Engineer: How does a binder grip a site that mixes acidic side chains, which favor water or a countercharge, with aromatic rings, which favor burial? That is the problem posed by this gamma-glutamylcyclotransferase family protein from an unclassified Rhizorhapis.

Target: MTDPDLLFVYGSLRRSSDHPMAATLASGADYVGTATTQGALYRIDWYPGLVRTDDPGSVVNGDLFHLHSPENLLPLLDDYEECTNRFPQPHEYRREVTMVRCNGMNLSAWAYYYNHPVTSDMTLIWHNV

Starting 84-residue minibinder: NFKRKLTPEEIIRKLFKLQKKTGGNPEKMIEALKVIFISYGISKKELKKQIKENATEENAELFKKVDKLIDKVELPEEFEKLFN

Modelled complex:
């Protein structure tokens, strides 16, 4: 099974974001469209974290990008998300393959998942933009 | 209503995360600082004390910026009168 060349983003890397890394992503990828993935989105202080969940009706909105060169761009994004070997473990995020729904299709994509335990002080985000 | 008391190490880690996640944008940093104050029940005076006591050569530029931005955070009067 080959790794996907798609990336699903739900926070600071989304197309509408003015974060410099969102511009980096956009310059190295084609925007495919808005997408959903099955999961839950939690607010960690002021930023979101995607978590896997057993509830099939729990969905998270985001953007889907087709990466021109995953081998060049993903290491930069991994470093931004602090999930490379130069950062202490356990990392706050981990990049995993997930299924996304985009334009009526189910596609495999990379996504950054929150990798710490969810605590009671974190709140669900019901309507992510 | 406050989450939990943060250790100095946790406070410092959150300040680095704040700079990274906001891309260093001052207005976004002010918004994130407000979330930290309200969520953890930290006063402006306490945060300024922590960044002063834990300043190093590595974090000096960030802490100098945060110190100035703390003054610009608007907090409710009710919050500022509270204590843990």
């Amino acid at each position: 099974m080959t790794d996907p060349d798609l990336l699903f983003v739900y926070g600071s890397l989304r197309r509408s974001s003015d974060h410099p890394m969102a511009a980096t992503l956009a310059s190295g990828a084609d925007y495919v469209g808005t997408a959903t993935t099955q999961g839950a989105l939690y607010r960690i202080d002021w930023y979101p974290g995607l978590v896997r969940t057993d509830d099939p009706g729990s969905v998270v909105n985001g953007d889907l990008f087709h990466l021109h060169s995953p081998e060049n761009l993903l290491p930069l994004l991994d470093d931004y998300e602090e999930c490379t070997n130069r950062f202490p473990q356990p990392h706050e995020y981990r990049r995993e393959v997930t299924m996304v729904r985009c334009n009526g299709m189910n596609l495999s994509a990379w996504a950054y998942y929150y990798n710490h335990p969810v605590t009671s002080d974190m709140t669900l985000i019901w309507h992510n933009v | 209503n406050f989450k939990r008391k943060l250790t100095p190490e946790e406070i410092i880690r959150k300040l680095f995360k704040l700079q990274k996640k906001t891309g260093g944008n001052p207005e976004k940093m002010i918004e994130a600082l407000k979330v930290i104050f309200i969520s953890y029940g930290i006063s402006k005076k306490e945060l300024k004390k922590q960044i002063k006591e834990n300043a190093t050569e590595e974090n000096a530029e960030l802490f100098k910026k945060v110190d100035k931005l703390i003054d610009k955070v608007e907090l409710p009067e009710e919050f500022e009168k509270l204590f843990n």

Analyst: All structures and binding effects here are computational predictions, not measurements. Initially, binder helices 1 and 2 surround the target's Trp46, while lysines reach toward nearby acids. Each round edits the baseline, the best design so far.

Engineer: What does Lys3→Ser/Lys14→Leu/Leu18→Gln do?

Analyst: Predicted affinity falls sharply, and no reliable pose emerges. Loop residue Lys3 normally pairs with target Asp45 and Asp121; on helix 1, Lys14 pairs with Asp45 and Leu18 rests against Trp46. Any of these losses could matter.

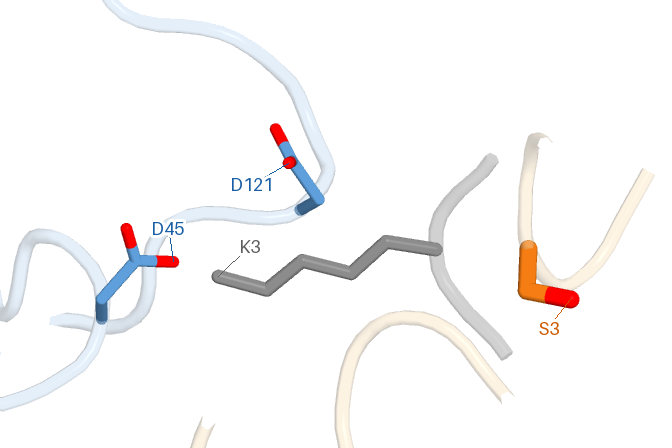
Lys3→Ser near target Asp45 and Asp121, with the old side chain gray, the new orange and target residues blue. The close-ups each come from a single predicted structure, whose polar contacts are dashed; only those that persist from model to model count as bonds in the text.

Engineer: And Lys21→Thr, on helix 1?

Analyst: The predicted effect is positive, making this the baseline. Lysine lies against target Trp46 and Tyr47 and forms a salt bridge with Glu81. Threonine keeps the Tyr47 contact and hydrogen-bonds to Trp46, which apparently outweighs losing salt bridges here and elsewhere.

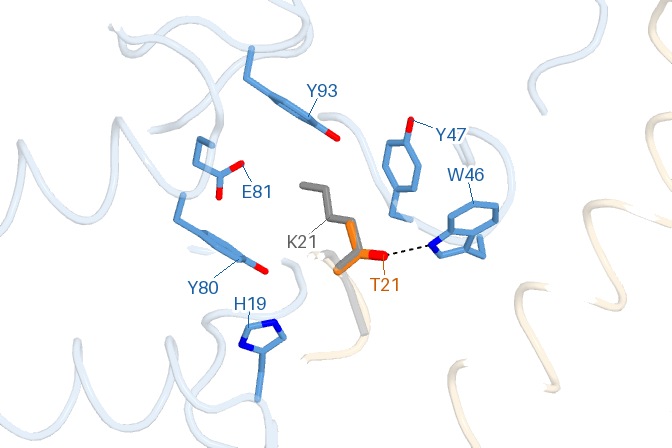
Lys21→Thr among target Trp46, Tyr47 and Glu81.

Engineer: What about Thr21→Val?

Analyst: Predicted affinity falls steeply. Valine touches both rings, and its backbone bonds to target His19. Since it resembles threonine in shape but lacks the hydroxyl, the lost Trp46 hydrogen bond is the likely cause.

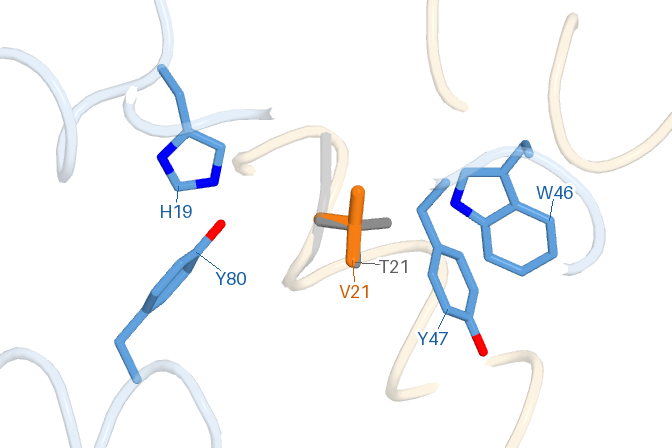
Thr21→Val beside target His19, Trp46 and Tyr47.

Engineer: On helix 2, Ile36→Leu?

Analyst: Predicted affinity is about unchanged, so isoleucine stays. Packing against target Trp46 dwindles, while binder Lys3 regains its bridge to target Asp121. Close contact here seems dispensable.

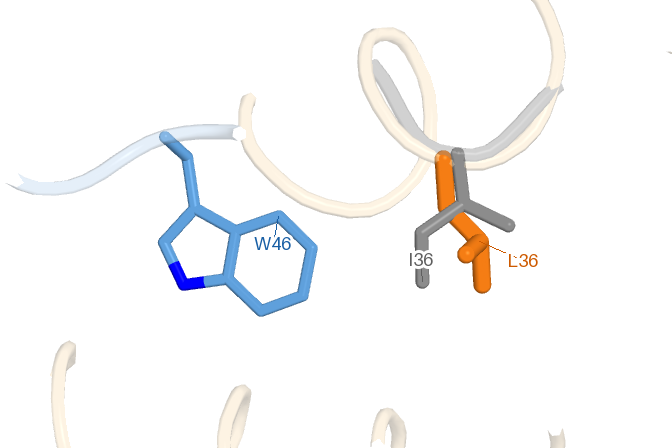
Ile36→Leu beside target Trp46.

Engineer: How does Lys14→Arg/Val35→Ile/Tyr40→Phe fare?

Analyst: The predicted effect is strongly negative. Arginine keeps the bridge to target Asp45, but on helix 2, Ile35 loses contact with that acid and Phe40 cannot hydrogen-bond to it. Binder Lys3 releases it too, suggesting collective damage around Asp45.

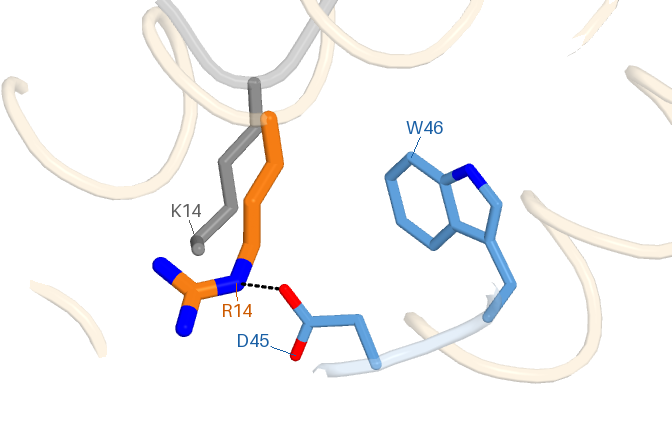
Lys14→Arg with target Asp45 and Trp46.

Engineer: And Lys3→Arg/Ala32→Pro?

Analyst: Predicted affinity rises, and both join the baseline. Arg3 keeps the bridge to target Asp45 and adds a bridge and a backbone hydrogen bond to Asp121. Pro32, on helix 2, meets target Trp46 as alanine does, and binder Lys17 regains target Glu82. Either edit could be responsible.

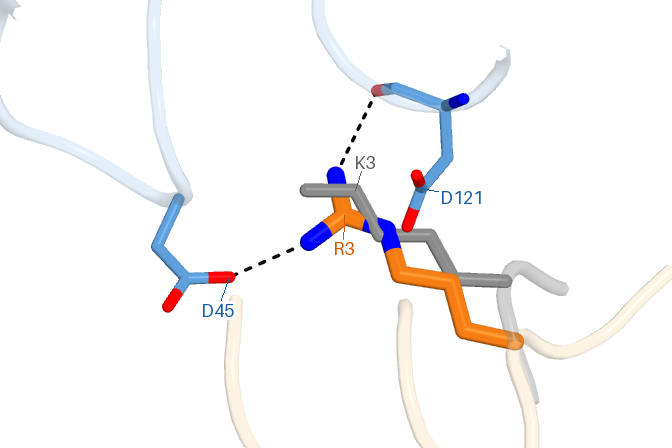
Lys3→Arg with target Asp45 and Asp121.

Engineer: What follows from Thr21→Ile/Ile36→Thr?

Analyst: A large fall in predicted affinity. Ile21, like valine, contacts the rings without hydrogen-bonding to target Trp46. Thr36 only grazes that ring, and binder Lys17 loses contact with it and with Glu82, so the missing hydroxyl may be only part of the explanation.

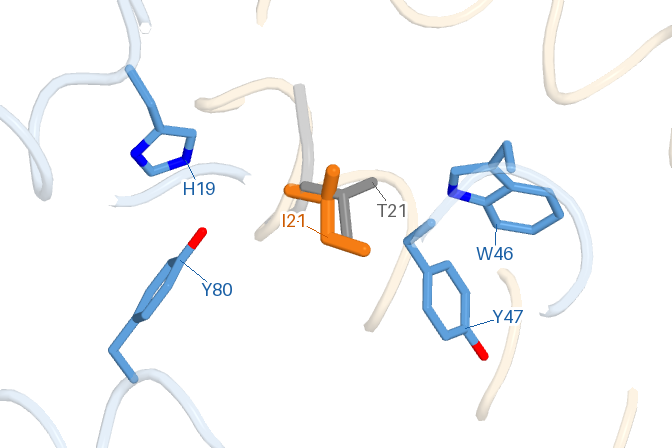
Thr21→Ile among target His19, Trp46 and Tyr47.

Engineer: What about Arg3→Leu alone?

Analyst: The predicted effect is roughly neutral, and arginine stays. Leucine makes no lasting target contact, so the bridges to Asp45 and Asp121 appear optional, perhaps because exposed charges are already well served by water.

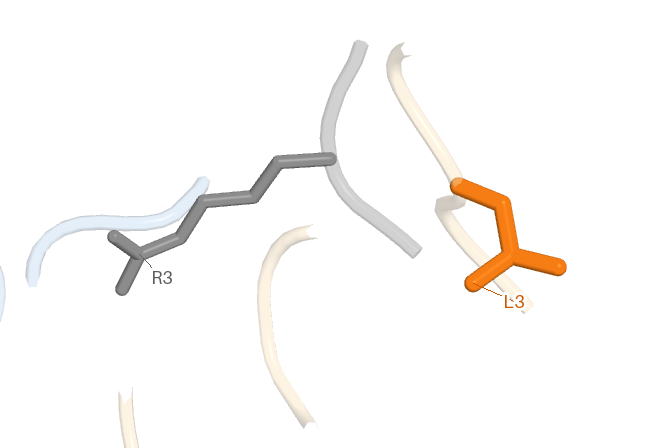
Arg3→Leu, with no target residue near enough to draw.

Engineer: Where helix 1 runs into a loop, Lys20→Arg/Thr22→Glu/Gly23→Ala?

Analyst: Predicted affinity falls heavily, and the pose shifts. Arg20 pairs with target Glu81 instead of Glu82, while Glu22 finds no steady partner. Binder positions 20 and 23 lose their backbone bonds to target His19, and Thr21 loses its Trp46 bond. Glycine may permit a turn that alanine resists.

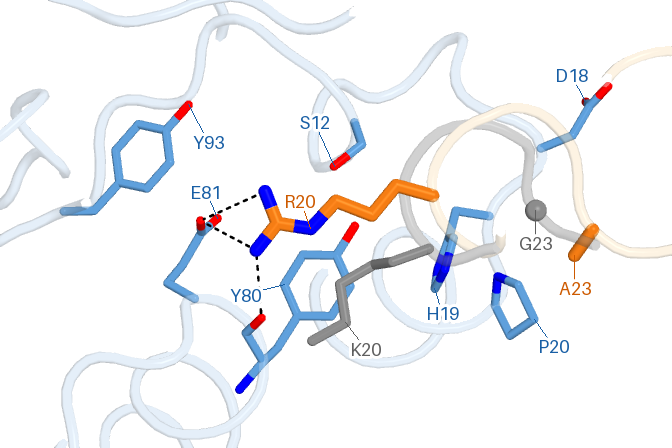
Lys20→Arg and Gly23→Ala near target Asp18, His19, Tyr80 and Glu81.

Engineer: And Lys14→Glu/Lys17→Leu/Val35→Ser?

Analyst: The predicted effect is severely negative, leaving no dependable pose. Baseline Lys17, on helix 1, lies against target Trp46 and Tyr47 and bridges Glu82 and Glu92. Leucine cannot form those bridges, Glu14 could repel target Asp45, and serine offers less packing surface than valine.

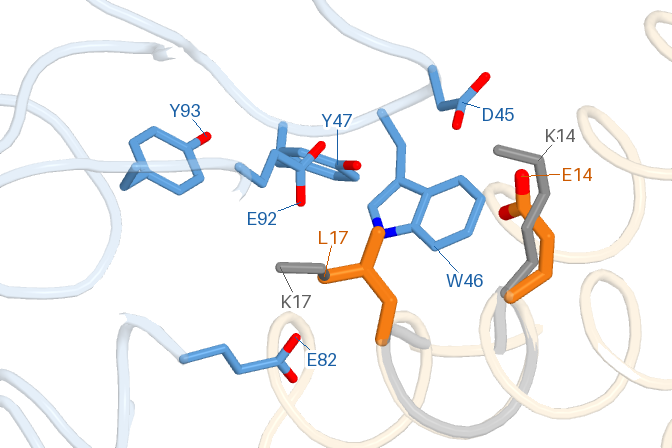
Lys17→Leu and Lys14→Glu near target Asp45, Trp46, Glu82 and Glu92.

Engineer: How about Lys17→Phe/Pro32→Val?

Analyst: Predicted affinity falls sharply, and the binder's placement becomes uncertain. Phenylalanine cannot pair with the target's glutamates, a plausible cause, although replacing proline against Trp46 may contribute.

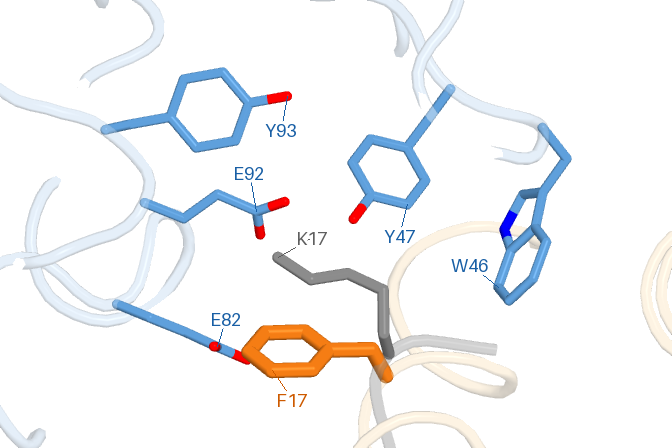
Lys17→Phe near target Trp46, Tyr47, Glu82 and Glu92.

Engineer: What does Leu18→Ala/Lys28→Arg/Tyr40→Asp do?

Analyst: Its predicted effect is negative. Ala18 still touches target Trp46, and Arg28 on helix 2 preserves a bridge to target Asp18. However, Asp40 gives up tyrosine's hydrogen bond and packing with target Asp45, and binder Arg3 loses that partner too, which may explain the decline.

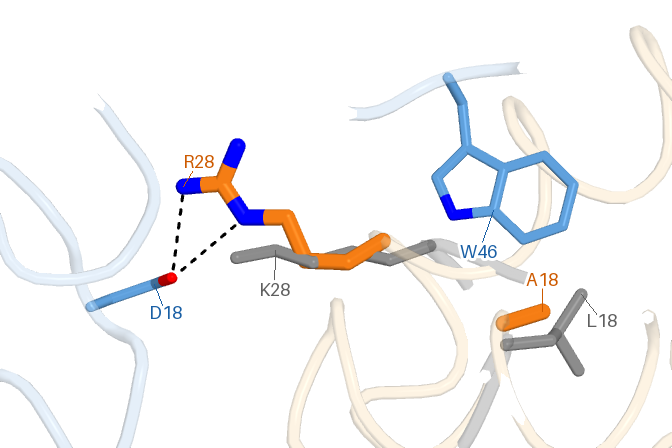
Leu18→Ala and Lys28→Arg with target Trp46 and Asp18.

Engineer: And Leu18→Met/Ser39→Asp/Val66→Ala?

Analyst: Predicted affinity rises, so all three enter the baseline. Flexible methionine takes over leucine's packing against target Trp46, while binder Ile36 draws away. Positions 39 and 66, on helices 2 and 4, have no stable target contact before or after. The contacts leave this gain unexplained.

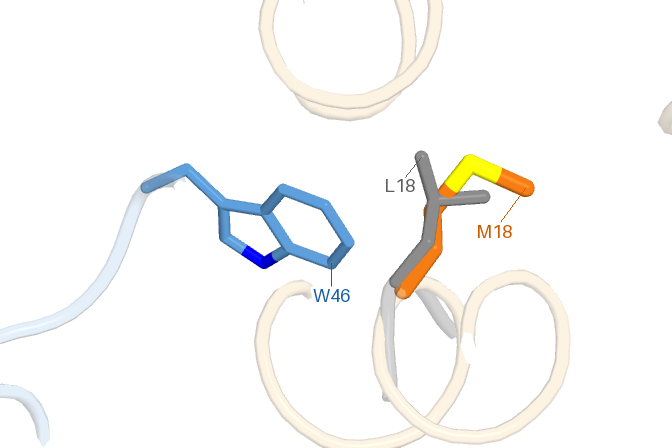
Leu18→Met beside target Trp46.

Engineer: What about Lys17→Trp/Lys20→Gln/Glu31→Val?

Analyst: The predicted effect is strongly negative, with no trustworthy pose. Both lysines that pair with target Glu82 disappear, and tryptophan adds bulk. Glu31, on helix 2, only brushes target Trp46 in the baseline, making it a less obvious suspect.

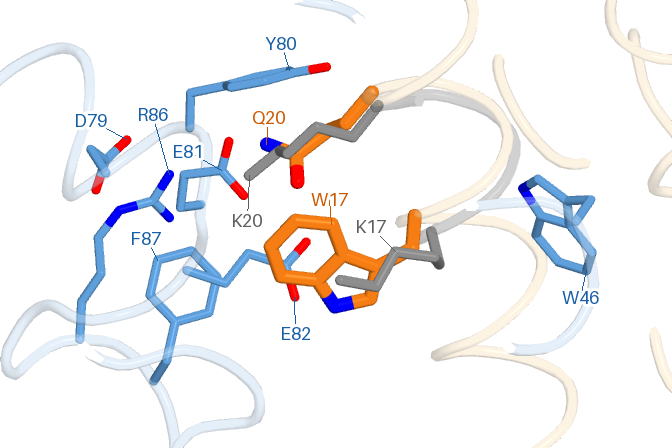
Lys17→Trp and Lys20→Gln near target Trp46, Tyr80 and Glu82.

Engineer: And Arg3→His/Ile36→Trp?

Analyst: Predicted affinity falls a long way. His3 still touches target Asp121 but loses the Asp45 bridge, while Trp36 lacks even isoleucine's faint Trp46 contact. Since leucine is tolerated at position 3, tryptophan's bulk may be disturbing the binder itself.

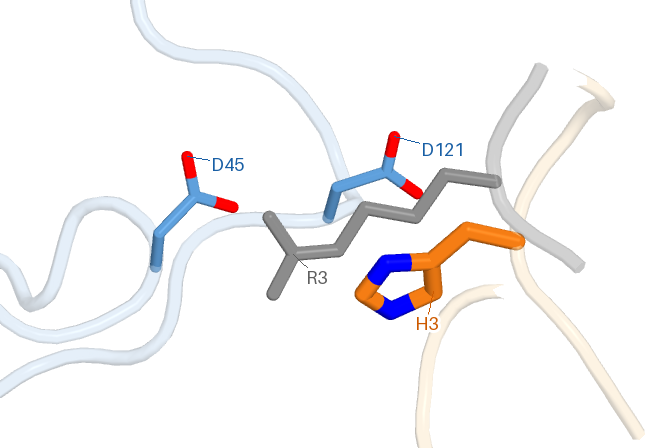
Arg3→His near target Asp45 and Asp121.

Engineer: What does Lys17→Met do alone?

Analyst: It makes predicted affinity fall steeply. Methionine touches target Tyr47 and Glu92 but loses the Trp46 packing and both salt bridges, and binder Lys20 switches from target Glu82 to Glu81. A similar shape without the charge seems insufficient.

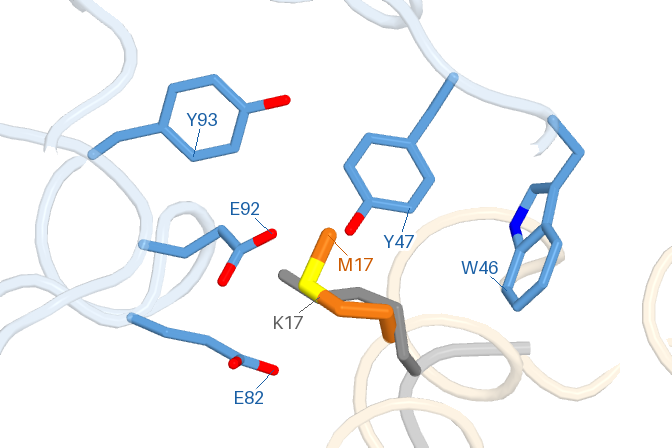
Lys17→Met among target Trp46, Tyr47, Glu82 and Glu92.

Engineer: And Arg3→Gly/Lys17→Arg?

Analyst: The predicted effect is strongly negative. Arg17 retains lysine's ring contacts and bridges, but Gly3 leaves the target and binder Lys20 loses its packing with target Tyr80. Arginine's larger head or a looser loop could be responsible; the contacts do not settle it.

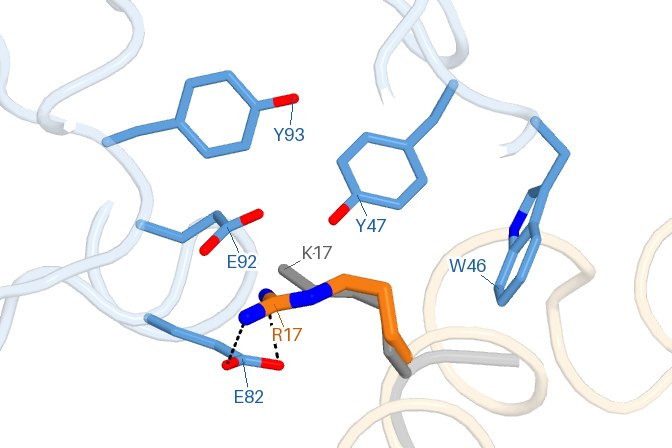
Lys17→Arg among target Trp46, Tyr47, Glu82 and Glu92.

Engineer: How does Lys14→Gln/Thr21→Tyr fare?

Analyst: Predicted affinity falls far below the baseline's. Gln14 trades its salt bridge for hydrogen bonds to target Asp45 and Trp46. Tyr21 lies against target Trp46, Tyr47 and Tyr80 without threonine's hydrogen bond, and binder Arg3 and Lys17 lose bridges. The added contacts apparently cannot compensate.

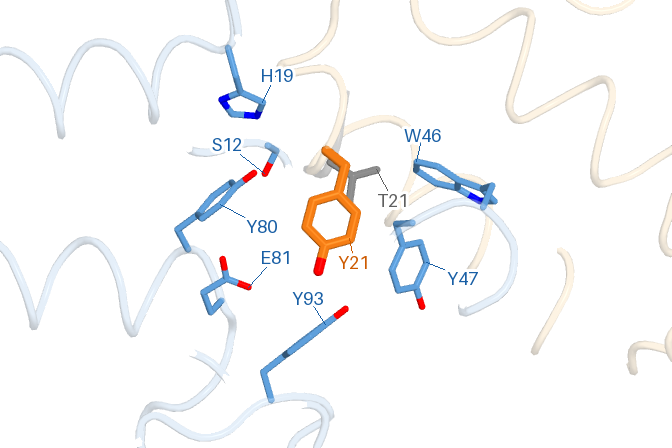
Thr21→Tyr among target Trp46, Tyr47 and Tyr80.

Engineer: Which design is best overall?

Analyst: The one carrying Lys3→Arg/Leu18→Met/Lys21→Thr/Ala32→Pro/Ser39→Asp/Val66→Ala. Its predicted affinity is far above the starting design's, and its interface is confidently modelled.

Final sequence: NFRRKLTPEEIIRKLFKMQKTTGGNPEKMIEPLKVIFIDYGISKKELKKQIKENATEENAELFKKADKLIDKVELPEEFEKLFN

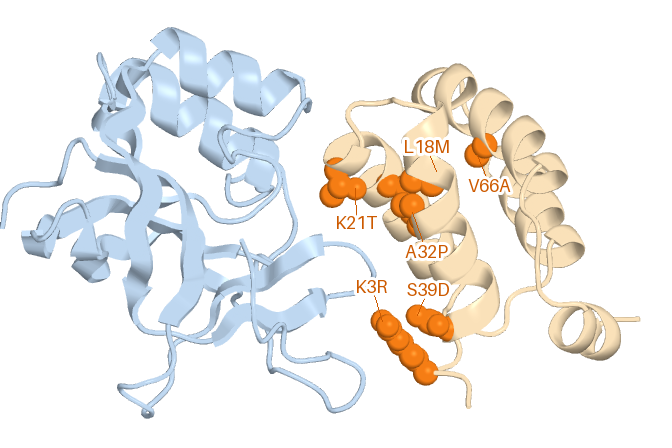
The final complex, with the target pale blue, the binder pale orange and changed side chains as orange spheres.

Engineer: So what does this target want from a binder?

Analyst: The predictions favor side chains that combine packing with polar bonding. Single edits give the clearest evidence: binder Thr21 offers a compact shape and a hydroxyl beside target Trp46 and Tyr47, while Lys17 lays its carbon chain against those rings and its charge near Glu82 and Glu92.

With less certainty, they favor nonpolar Met18, Pro32 and Val35 around target Trp46, Lys14 and Tyr40 at target Asp45, and a positive residue at 28 facing target Asp18. Binder Lys20 and Gly23 hold target His19 through their backbones, with Lys20 also pairing with Glu82. Positions 3 and 36 each tolerate leucine.

The predictions argue against removing the charge at 17 or putting a purely nonpolar residue at 21. Combined edits also caution against large rings at 21 or 36, stripping Asp45 of its partners, and reshaping the turn after helix 1.